Biochemist: The target is GADD45 alpha, a vertebrate protein induced by growth arrest and DNA damage, and the binder is a 92-residue minibinder.

Target sequence: MTLEELPGDQRTAGRMEQAGDALEEVLSKALSQRSLTLGVYEAAKLLNVDPDNVVLCLLAADEEEEGDAALQIHFTLIQAFCCENDINILRVSNPARLAQLLLPDGGPEPPTDLHCVLVTNPHASQWKDPALSQLMCFCRESRYMDQWVPVINLPER

Starting binder: GLDSIDALIEAAERIAEEHPNEPIRFFARELLEMARELRREAREYGLNRKEIRELWFEIMKERFKELREEREDFREILREFFKEFFEEMPRQ

The predicted pose of the binder on its target:
């Protein structure tokens, strides 16, 4: 009787909430530092050229898009690649919030592909980012619990 | 759902039969076998979406571990498949 239903759902919820806050902060900082790669094809190109520069991969799809066969193939290949190269990968449960965070208000058309977002290792000095450290710890803990593609919900603001 | 699994199977079948590059056909056949296993298990046990995602990941992880041991060039095959797949798919 080791891993049964835990009485403390609060522990899981708090861990998830802290990870969401950390992800929001990491993304906001990476956006300002221009260390984001947006889009499935743009991400695939970077992964092919310089996978060691990628510190985090995000996948995002809404409920209708989960039935999209082409997107599922893309996600499968990206997940396989990241796992094979020990790249932290996670899924964002609320893609609309992700778009609000990363895309400028009233920006020009057309919409940017956000099904895949890469966070790259910024030039120097980012080793002191507590939010990034917290998020990488969350990914490591998730892998320890055999959850290699954990799901994070970004806080609604 | 199961519709996404069926679509993956159809795509993998086409690549495995039609792609001119042998390593690409090989990898597509491996994806096909994994997807058929997933479909069989999902149907037999009535798995929900979360369970299907978790099972797919376990099947992929286990099979890729085996392929690494069976083929010294597995990592190169994966990278070539990844590259060819994203370069050959028409950008819409």
């Amino acid at each position: 009787m080791t891993l049964e239903e835990l009485p403390g759902d609060q522990r899981t919820a708090g861990r998830m909430e802290q990870a969401g806050d950390a992800l929001e902060e990491v993304l906001s900082k990476a956006l300002s530092q221009r260390s984001l790669t947006l889009g499935v094809y743009e991400a695939a190109k970077l992964l092919n050229v310089d996978p060691d520069n990628v510190v985090l991969c995000l996948l995002a799809a809404d409920e209708e898009e989960e039935g999209d066969a082409a997107l599922q193939i893309h996600f499968t290949l990206i997940q396989a690649f990241c796992c094979e190269n020990d790249i932290n990968i996670l899924r964002v449960s609320n893609p609309a919030r992700l778009a609000q965070l990363l895309l400028p208000d009233g920006g020009p058309e057309p919409p940017t592909d956000l099904h895949c977002v890469l966070v790259t290792n910024p030039h120097a000095s980012q080793w002191k980012d507590p939010a990034l450290s917290q998020l990488m710890c969350f990914c490591r803990e998730s892998r320890y619990m055999d959850q290699w593609v954990p799901v994070i919900n970004l806080p609604e603001r | 759902g199961l519709d996404s699994i069926d679509a993956l199977i159809e795509a993998a079948e086409r690549i495995a039969e039609e792609h001119p590059n042998e390593p690409i056909r090989f990898f597509a056949r491996e994806l096909l076998e994994m997807a058929r296993e997933l479909r069989r298990e999902a149907r037999e046990y009535g798995l929900n979406r979360k369970e299907i995602r978790e099972l797919w990941f376990e099947i992929m992880k286990e099979r890729f571990k085996e392929l690494r041991e069976e083929r010294e060039d597995f990592r190169e095959i994966l990278r070539e498949f990844f590259k060819e797949f994203f370069e050959e798919m028409p950008r819409q």

What is the site like?

Structural biologist: It is mostly helical. A largely hydrophobic patch includes the target's Ala44, Ile73, Leu77, Ile78 and Phe81, with polar and charged residues around it. All structures here are predicted, and every outcome comes from scoring their interfaces rather than from measurement.

Biochemist: The starting design is the first incumbent. How does F64L+L78E compare?

Structural biologist: It is inferior by the score. The binder's Phe64, in helix 3, rests on the target's Ala80, and its Leu78, in helix 4, on the target's Glu84. The variant cannot be placed reliably. A smaller side chain at 64 or an acid facing an acid could each be responsible.

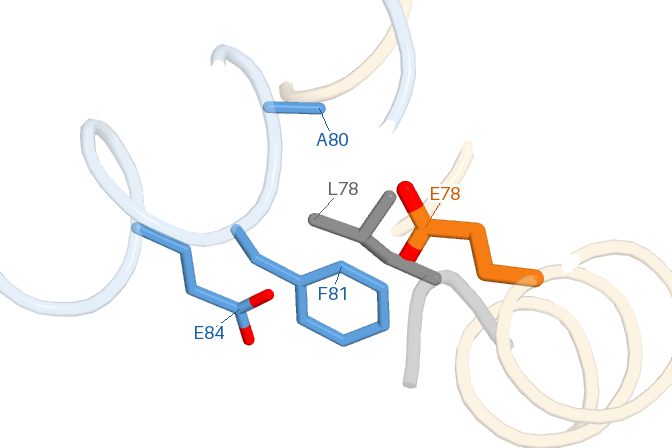
L78E near the target's Ala80, Phe81 and Glu84, with the old side chain gray, the new one orange and target residues blue. The close-ups each come from a single predicted structure, whose polar contacts are dashed; the text follows the consensus of the predictions, so the two can differ.

Biochemist: What about F86Y, in helix 4?

Structural biologist: The score is essentially unchanged, so the incumbent stays. The binder's Phe86 sits among the target's Val40, Ala44, His74, Leu77 and Ile78. Tyrosine trades Val40 and Ile78 for Tyr41 and a hydrogen bond to His74, apparently an even exchange.

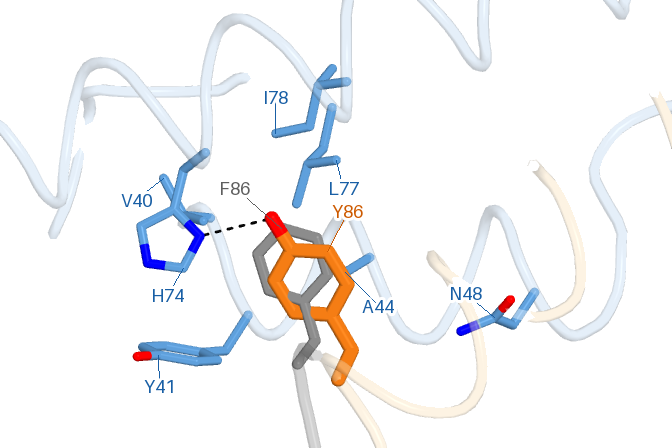
F86Y among the target's Val40, Tyr41, Ala44, His74, Leu77 and Ile78.

Biochemist: And its neighbor, with F85L?

Structural biologist: The modelled interface deteriorates. The binder's Phe85 covers the target's Ile73, His74 and Leu77, and with leucine no dependable pose emerges. Greasiness alone seems insufficient without the ring's breadth.

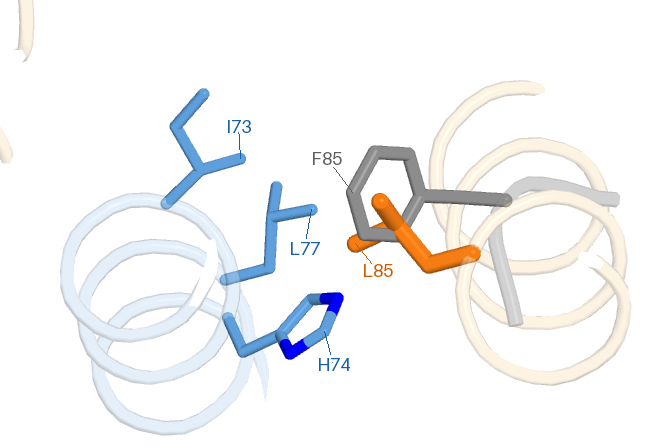
F85L beside the target's Ile73, His74 and Leu77.

Biochemist: How does R49S+F86T fare?

Structural biologist: It is less likely to bind, by the model. The binder gives up Arg49 in helix 3, which pairs with the target's Glu63, along with the ring at 86. Its placement becomes uncertain, and either loss might be the cause.

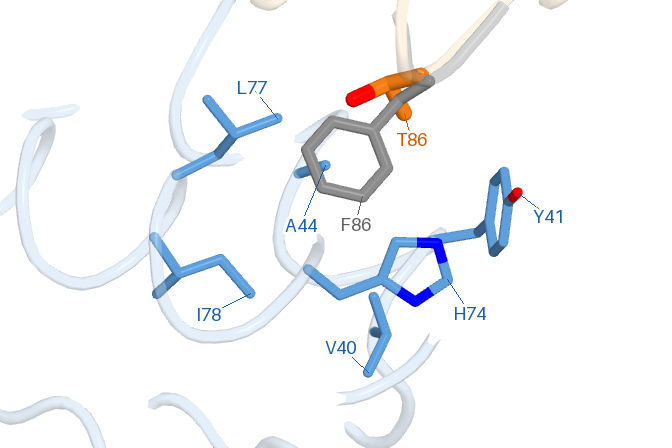
F86T, laid onto the earlier pose, near the target's Val40, Ala44, His74 and Leu77.

Biochemist: What happens with R53Y+R75Y?

Structural biologist: That variant is inferior by the score. The binder's Arg53, in helix 3, lies near a like charge, the target's Arg91, while its Arg75, in helix 4, only grazes the target's Asn85. Both look dispensable, yet the pose turns unreliable. The contacts don't explain it.

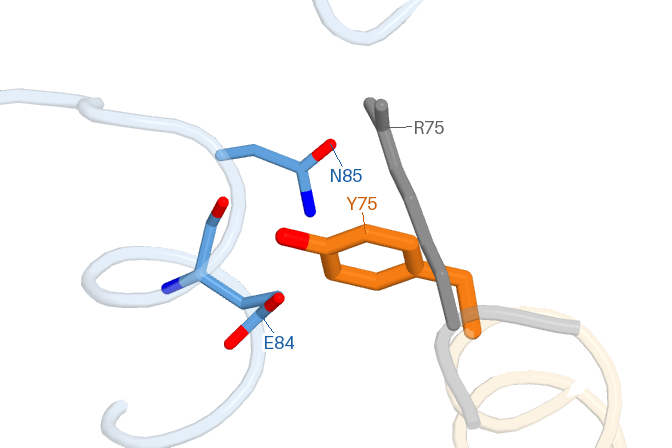
R75Y, laid onto the earlier pose, near the target's Glu84 and Asn85.

Biochemist: And R75L alone?

Structural biologist: The modelled interface deteriorates sharply, and again no pose is trustworthy. Losing a glancing contact hardly accounts for that. Perhaps the positive charge suits the target's nearby Glu84, which neither leucine nor tyrosine could complement.

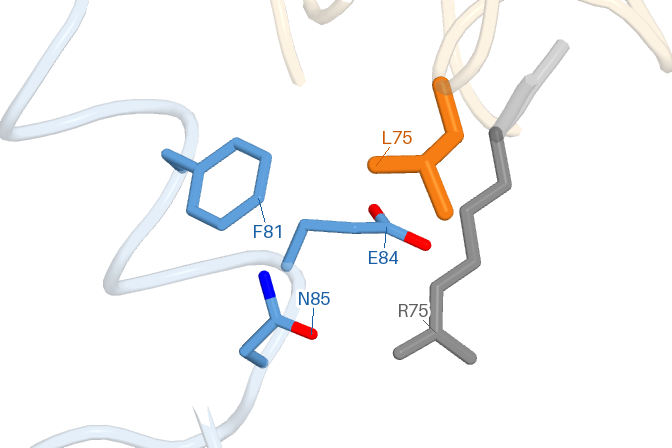
R75L near the target's Phe81, Glu84 and Asn85.

Biochemist: What does L31F+K50W do?

Structural biologist: It is superior by the score and becomes the incumbent. Neither original binder residue touches the target consistently. Now Phe31, in helix 2, reaches the target's Ile73 and Leu77, and Trp50, in helix 3, lies against the target's Glu63 and Glu66. Contacts shift elsewhere too, and the binder's Lys61 loses its salt bridge to the target's Asp146. The larger rings plausibly bridge gaps, but the credit belongs to the pair.

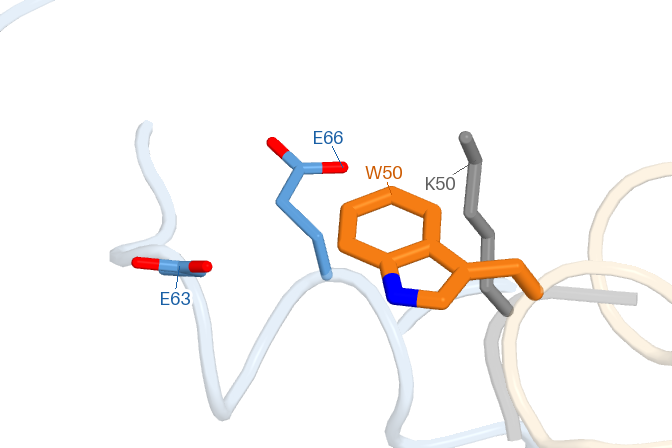
K50W beside the target's Glu63 and Glu66, with the old binder laid onto the new pose.

Biochemist: On that background, what about R49A?

Structural biologist: By the model, binding becomes less likely. The binder's Arg49 now rests on the target's Gly67, and alanine keeps that contact. The missing charge may be what matters, since this stretch of the target is rich in acids.

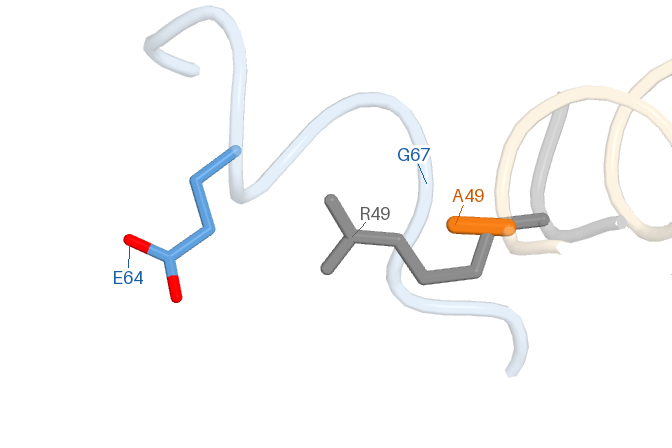
R49A near the target's Glu64 and Gly67.

Biochemist: And F86L?

Structural biologist: It is far inferior by the score. Leucine keeps the target's His74 but swaps Ala44 and Leu77 for Val40 and Tyr41. The binder's Phe82 also loses the target's Leu47 and Asn48. Since tyrosine is tolerated at 86, a ring there probably helps seat helix 4.

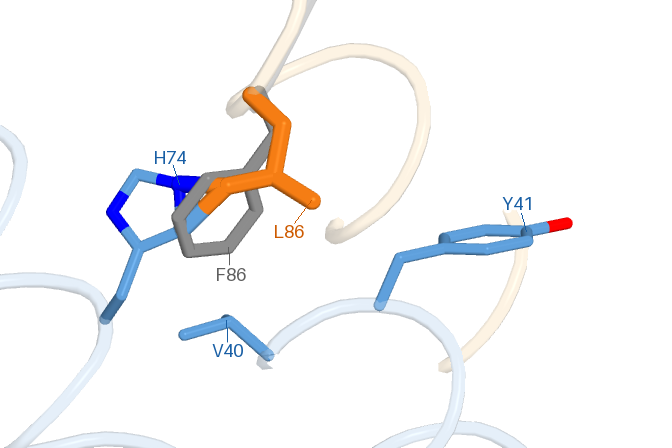
F86L near the target's Val40, Tyr41 and His74, with the old binder laid onto the new pose.

Biochemist: How about P90E, near the end of helix 4?

Structural biologist: The modelled interface improves greatly, making this the incumbent. The binder's Pro90 only brushes the target's Tyr41, whereas glutamate lies against that ring and forms a salt bridge with the target's Lys45. The charge pair likely anchors the helix end, and removing proline may also steady it. Farther off, the binder's Ser4 gains a hydrogen bond to the backbone of the target's Ala70.

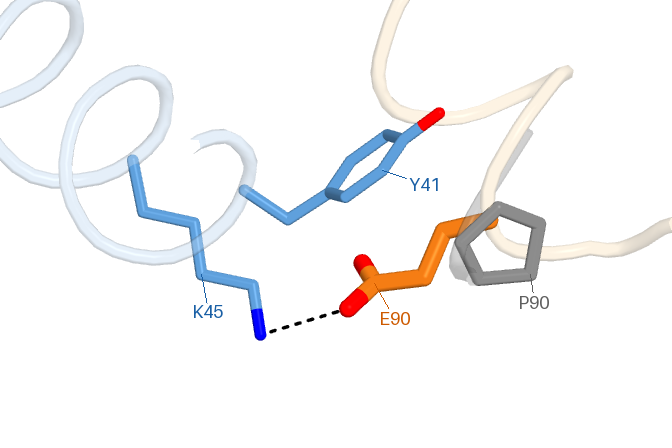
P90E beside the target's Tyr41 and Lys45.

Biochemist: What comes of R49E?

Structural biologist: This variant is less likely to bind, by the model. Contact with the target's Gly67 persists, but the binder now presents an acid near the target's Glu64 and Asp68. Together with the alanine result, that suggests a preference for positive charge.

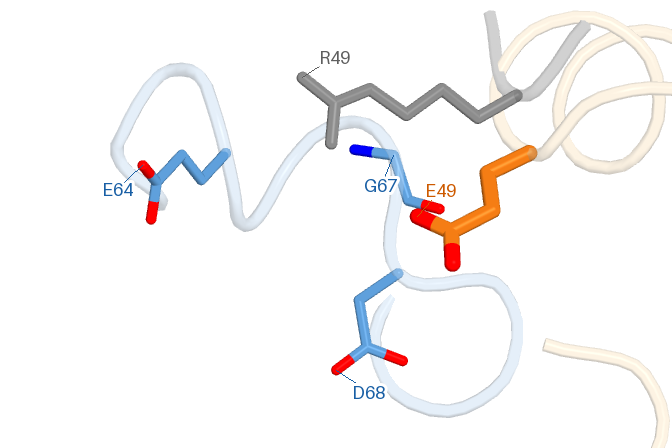
R49E near the target's Glu64, Gly67 and Asp68.

Biochemist: And R49E+L78F?

Structural biologist: The score is about level, and the incumbent stands. The binder's Glu49 still meets the target's Gly67. At 78, phenylalanine keeps leucine's contacts with the target's Ala80 and Glu84 and adds the target's Phe81. Because R49E alone costs something, L78F appears to compensate, perhaps through ring packing.

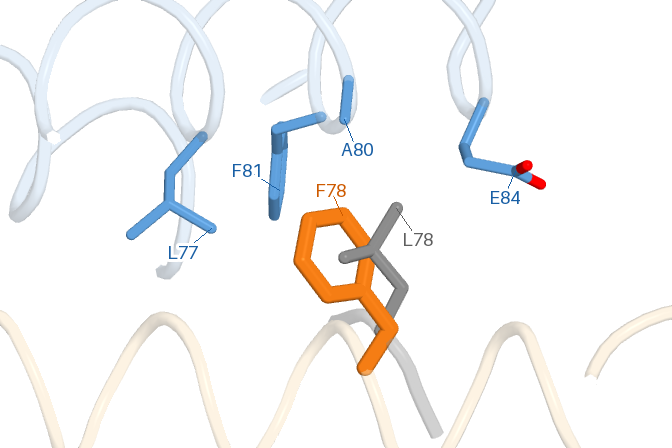
L78F among the target's Leu77, Ala80, Phe81 and Glu84.

Biochemist: What about I5L+F82Y?

Structural biologist: The modelled interface deteriorates badly. In helix 1, the binder's Ile5 packs against the target's Ala69 and Ile73, while leucine just skims Ile73. In helix 4, the binder's Phe82 nestles among the target's Ala44, Leu47, Asn48, Leu77, Ile78 and Phe81. Tyrosine keeps all but Asn48, though it brings a hydroxyl into mostly nonpolar surroundings. Either edit could be at fault.

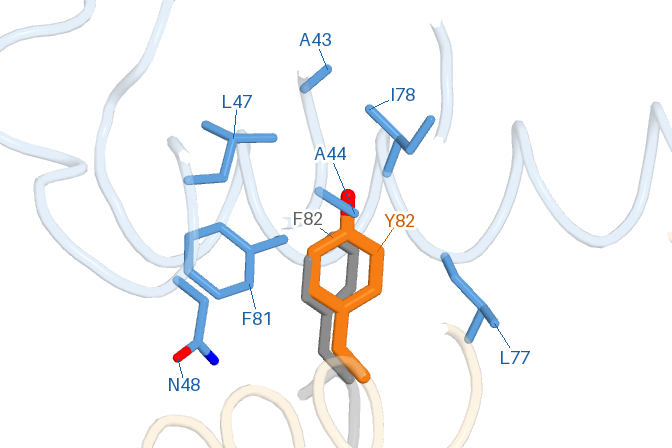
F82Y among the target's Ala44, Leu47, Asn48, Leu77, Ile78 and Phe81.

Biochemist: How does F86K do?

Structural biologist: Binding is much less likely, by the model. In this incumbent, the binder's Phe86 touches the target's Tyr41, Ala44, His74 and Ile78, but lysine retains only Tyr41. The pose shifts, and the binder's Ile5 loses both its partners. A flexible, charged chain seems a poor substitute for the ring.

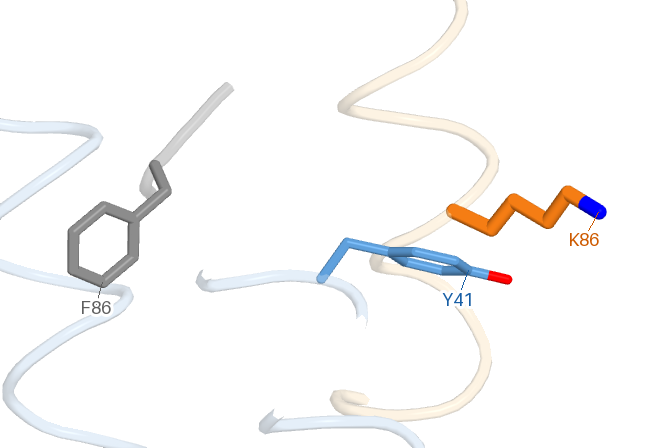
F86K beside the target's Tyr41, with the old binder laid onto the new pose.

Biochemist: And F64W?

Structural biologist: By the score, it is inferior. Tryptophan sits on the target's Ala80 just as phenylalanine does, while the binder's Ser4, Ile5 and Leu8 each lose a contact. The extra bulk may tilt the binder and loosen helix 1.

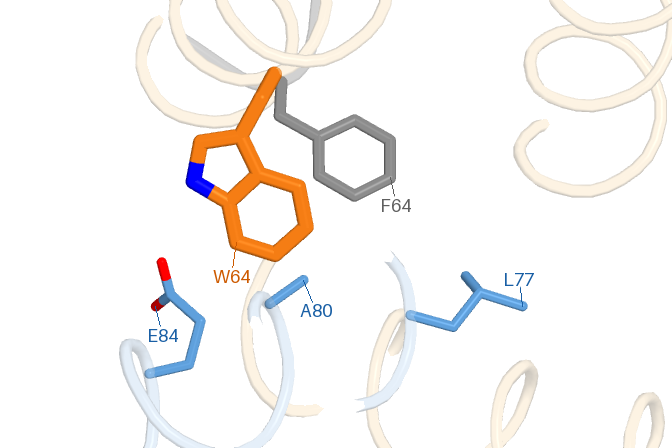
F64W near the target's Leu77, Ala80 and Glu84.

Biochemist: What is the result for F31N+F85T?

Structural biologist: The modelled interface deteriorates severely. Both binder rings cover the target's Leu77, and Phe31 also covers its Ile73. With two small polar replacements, the model finds no convincing pose. Stripping that hydrophobic cover is the probable reason, though each edit's share is unknown.

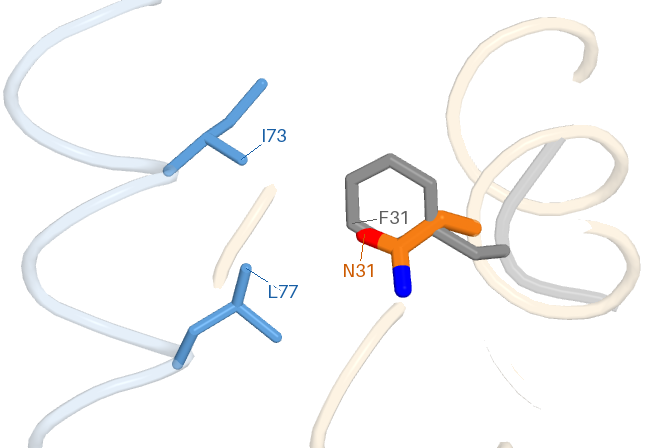
F31N, laid onto the earlier pose, near the target's Ile73 and Leu77.

Biochemist: And E72P, in a binder loop?

Structural biologist: The score barely moves, so the incumbent is kept. Neither glutamate nor proline makes lasting contact with the target, and the loop seems to accommodate either.

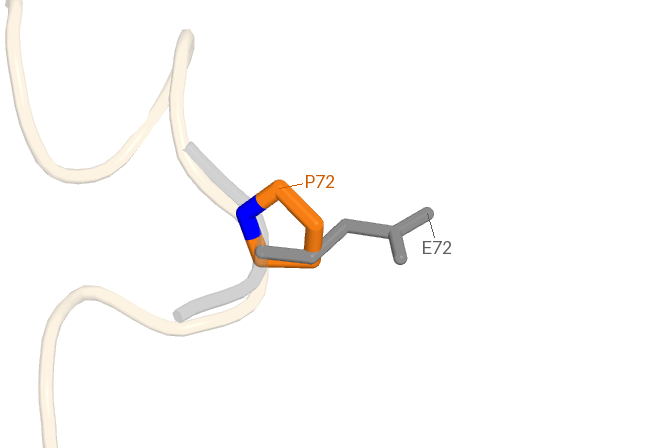
E72P, with no target residue close enough to be drawn.

Biochemist: Which design is best overall?

Structural biologist: The one carrying L31F+K50W+P90E. It is far superior to the start by the score, and its interface is predicted with confidence.

Final binder: GLDSIDALIEAAERIAEEHPNEPIRFFAREFLEMARELRREAREYGLNRWEIRELWFEIMKERFKELREEREDFREILREFFKEFFEEMERQ

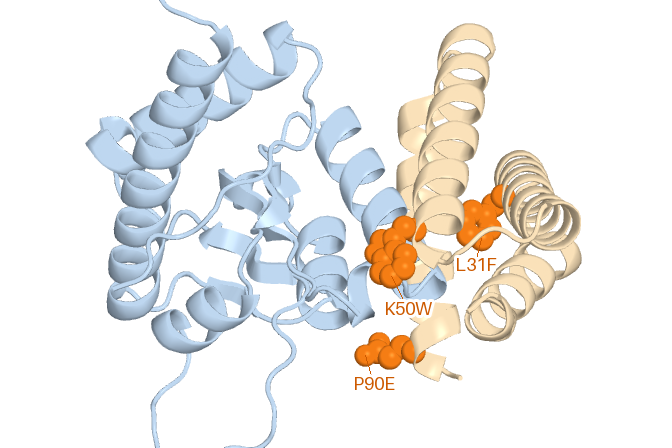
The final complex, with the target pale blue, the binder pale orange and side chains that differ from the start as orange spheres.

Biochemist: So what does this target want from a binder?

Structural biologist: The predictions favor aromatic cover over its hydrophobic patch. The binder's Phe82, Phe85 and Phe86 form the center, joined by Phe31, with Ile5, Leu8 and Trp56 around the target's Ile73. Position 86 accepts phenylalanine or tyrosine, and 64 suits phenylalanine over tryptophan. Trp50 arrives with Phe31 but has no steady contact in the final model, so its role is uncertain.

At the edges, they favor complementary charge: glutamate at binder position 90 for the target's Lys45, arginine at 49 by the acidic stretch, and arginine at 75 near the target's Glu84. They disfavor leucine at 75, 85 or 86, lysine at 86, and alanine or glutamate at 49.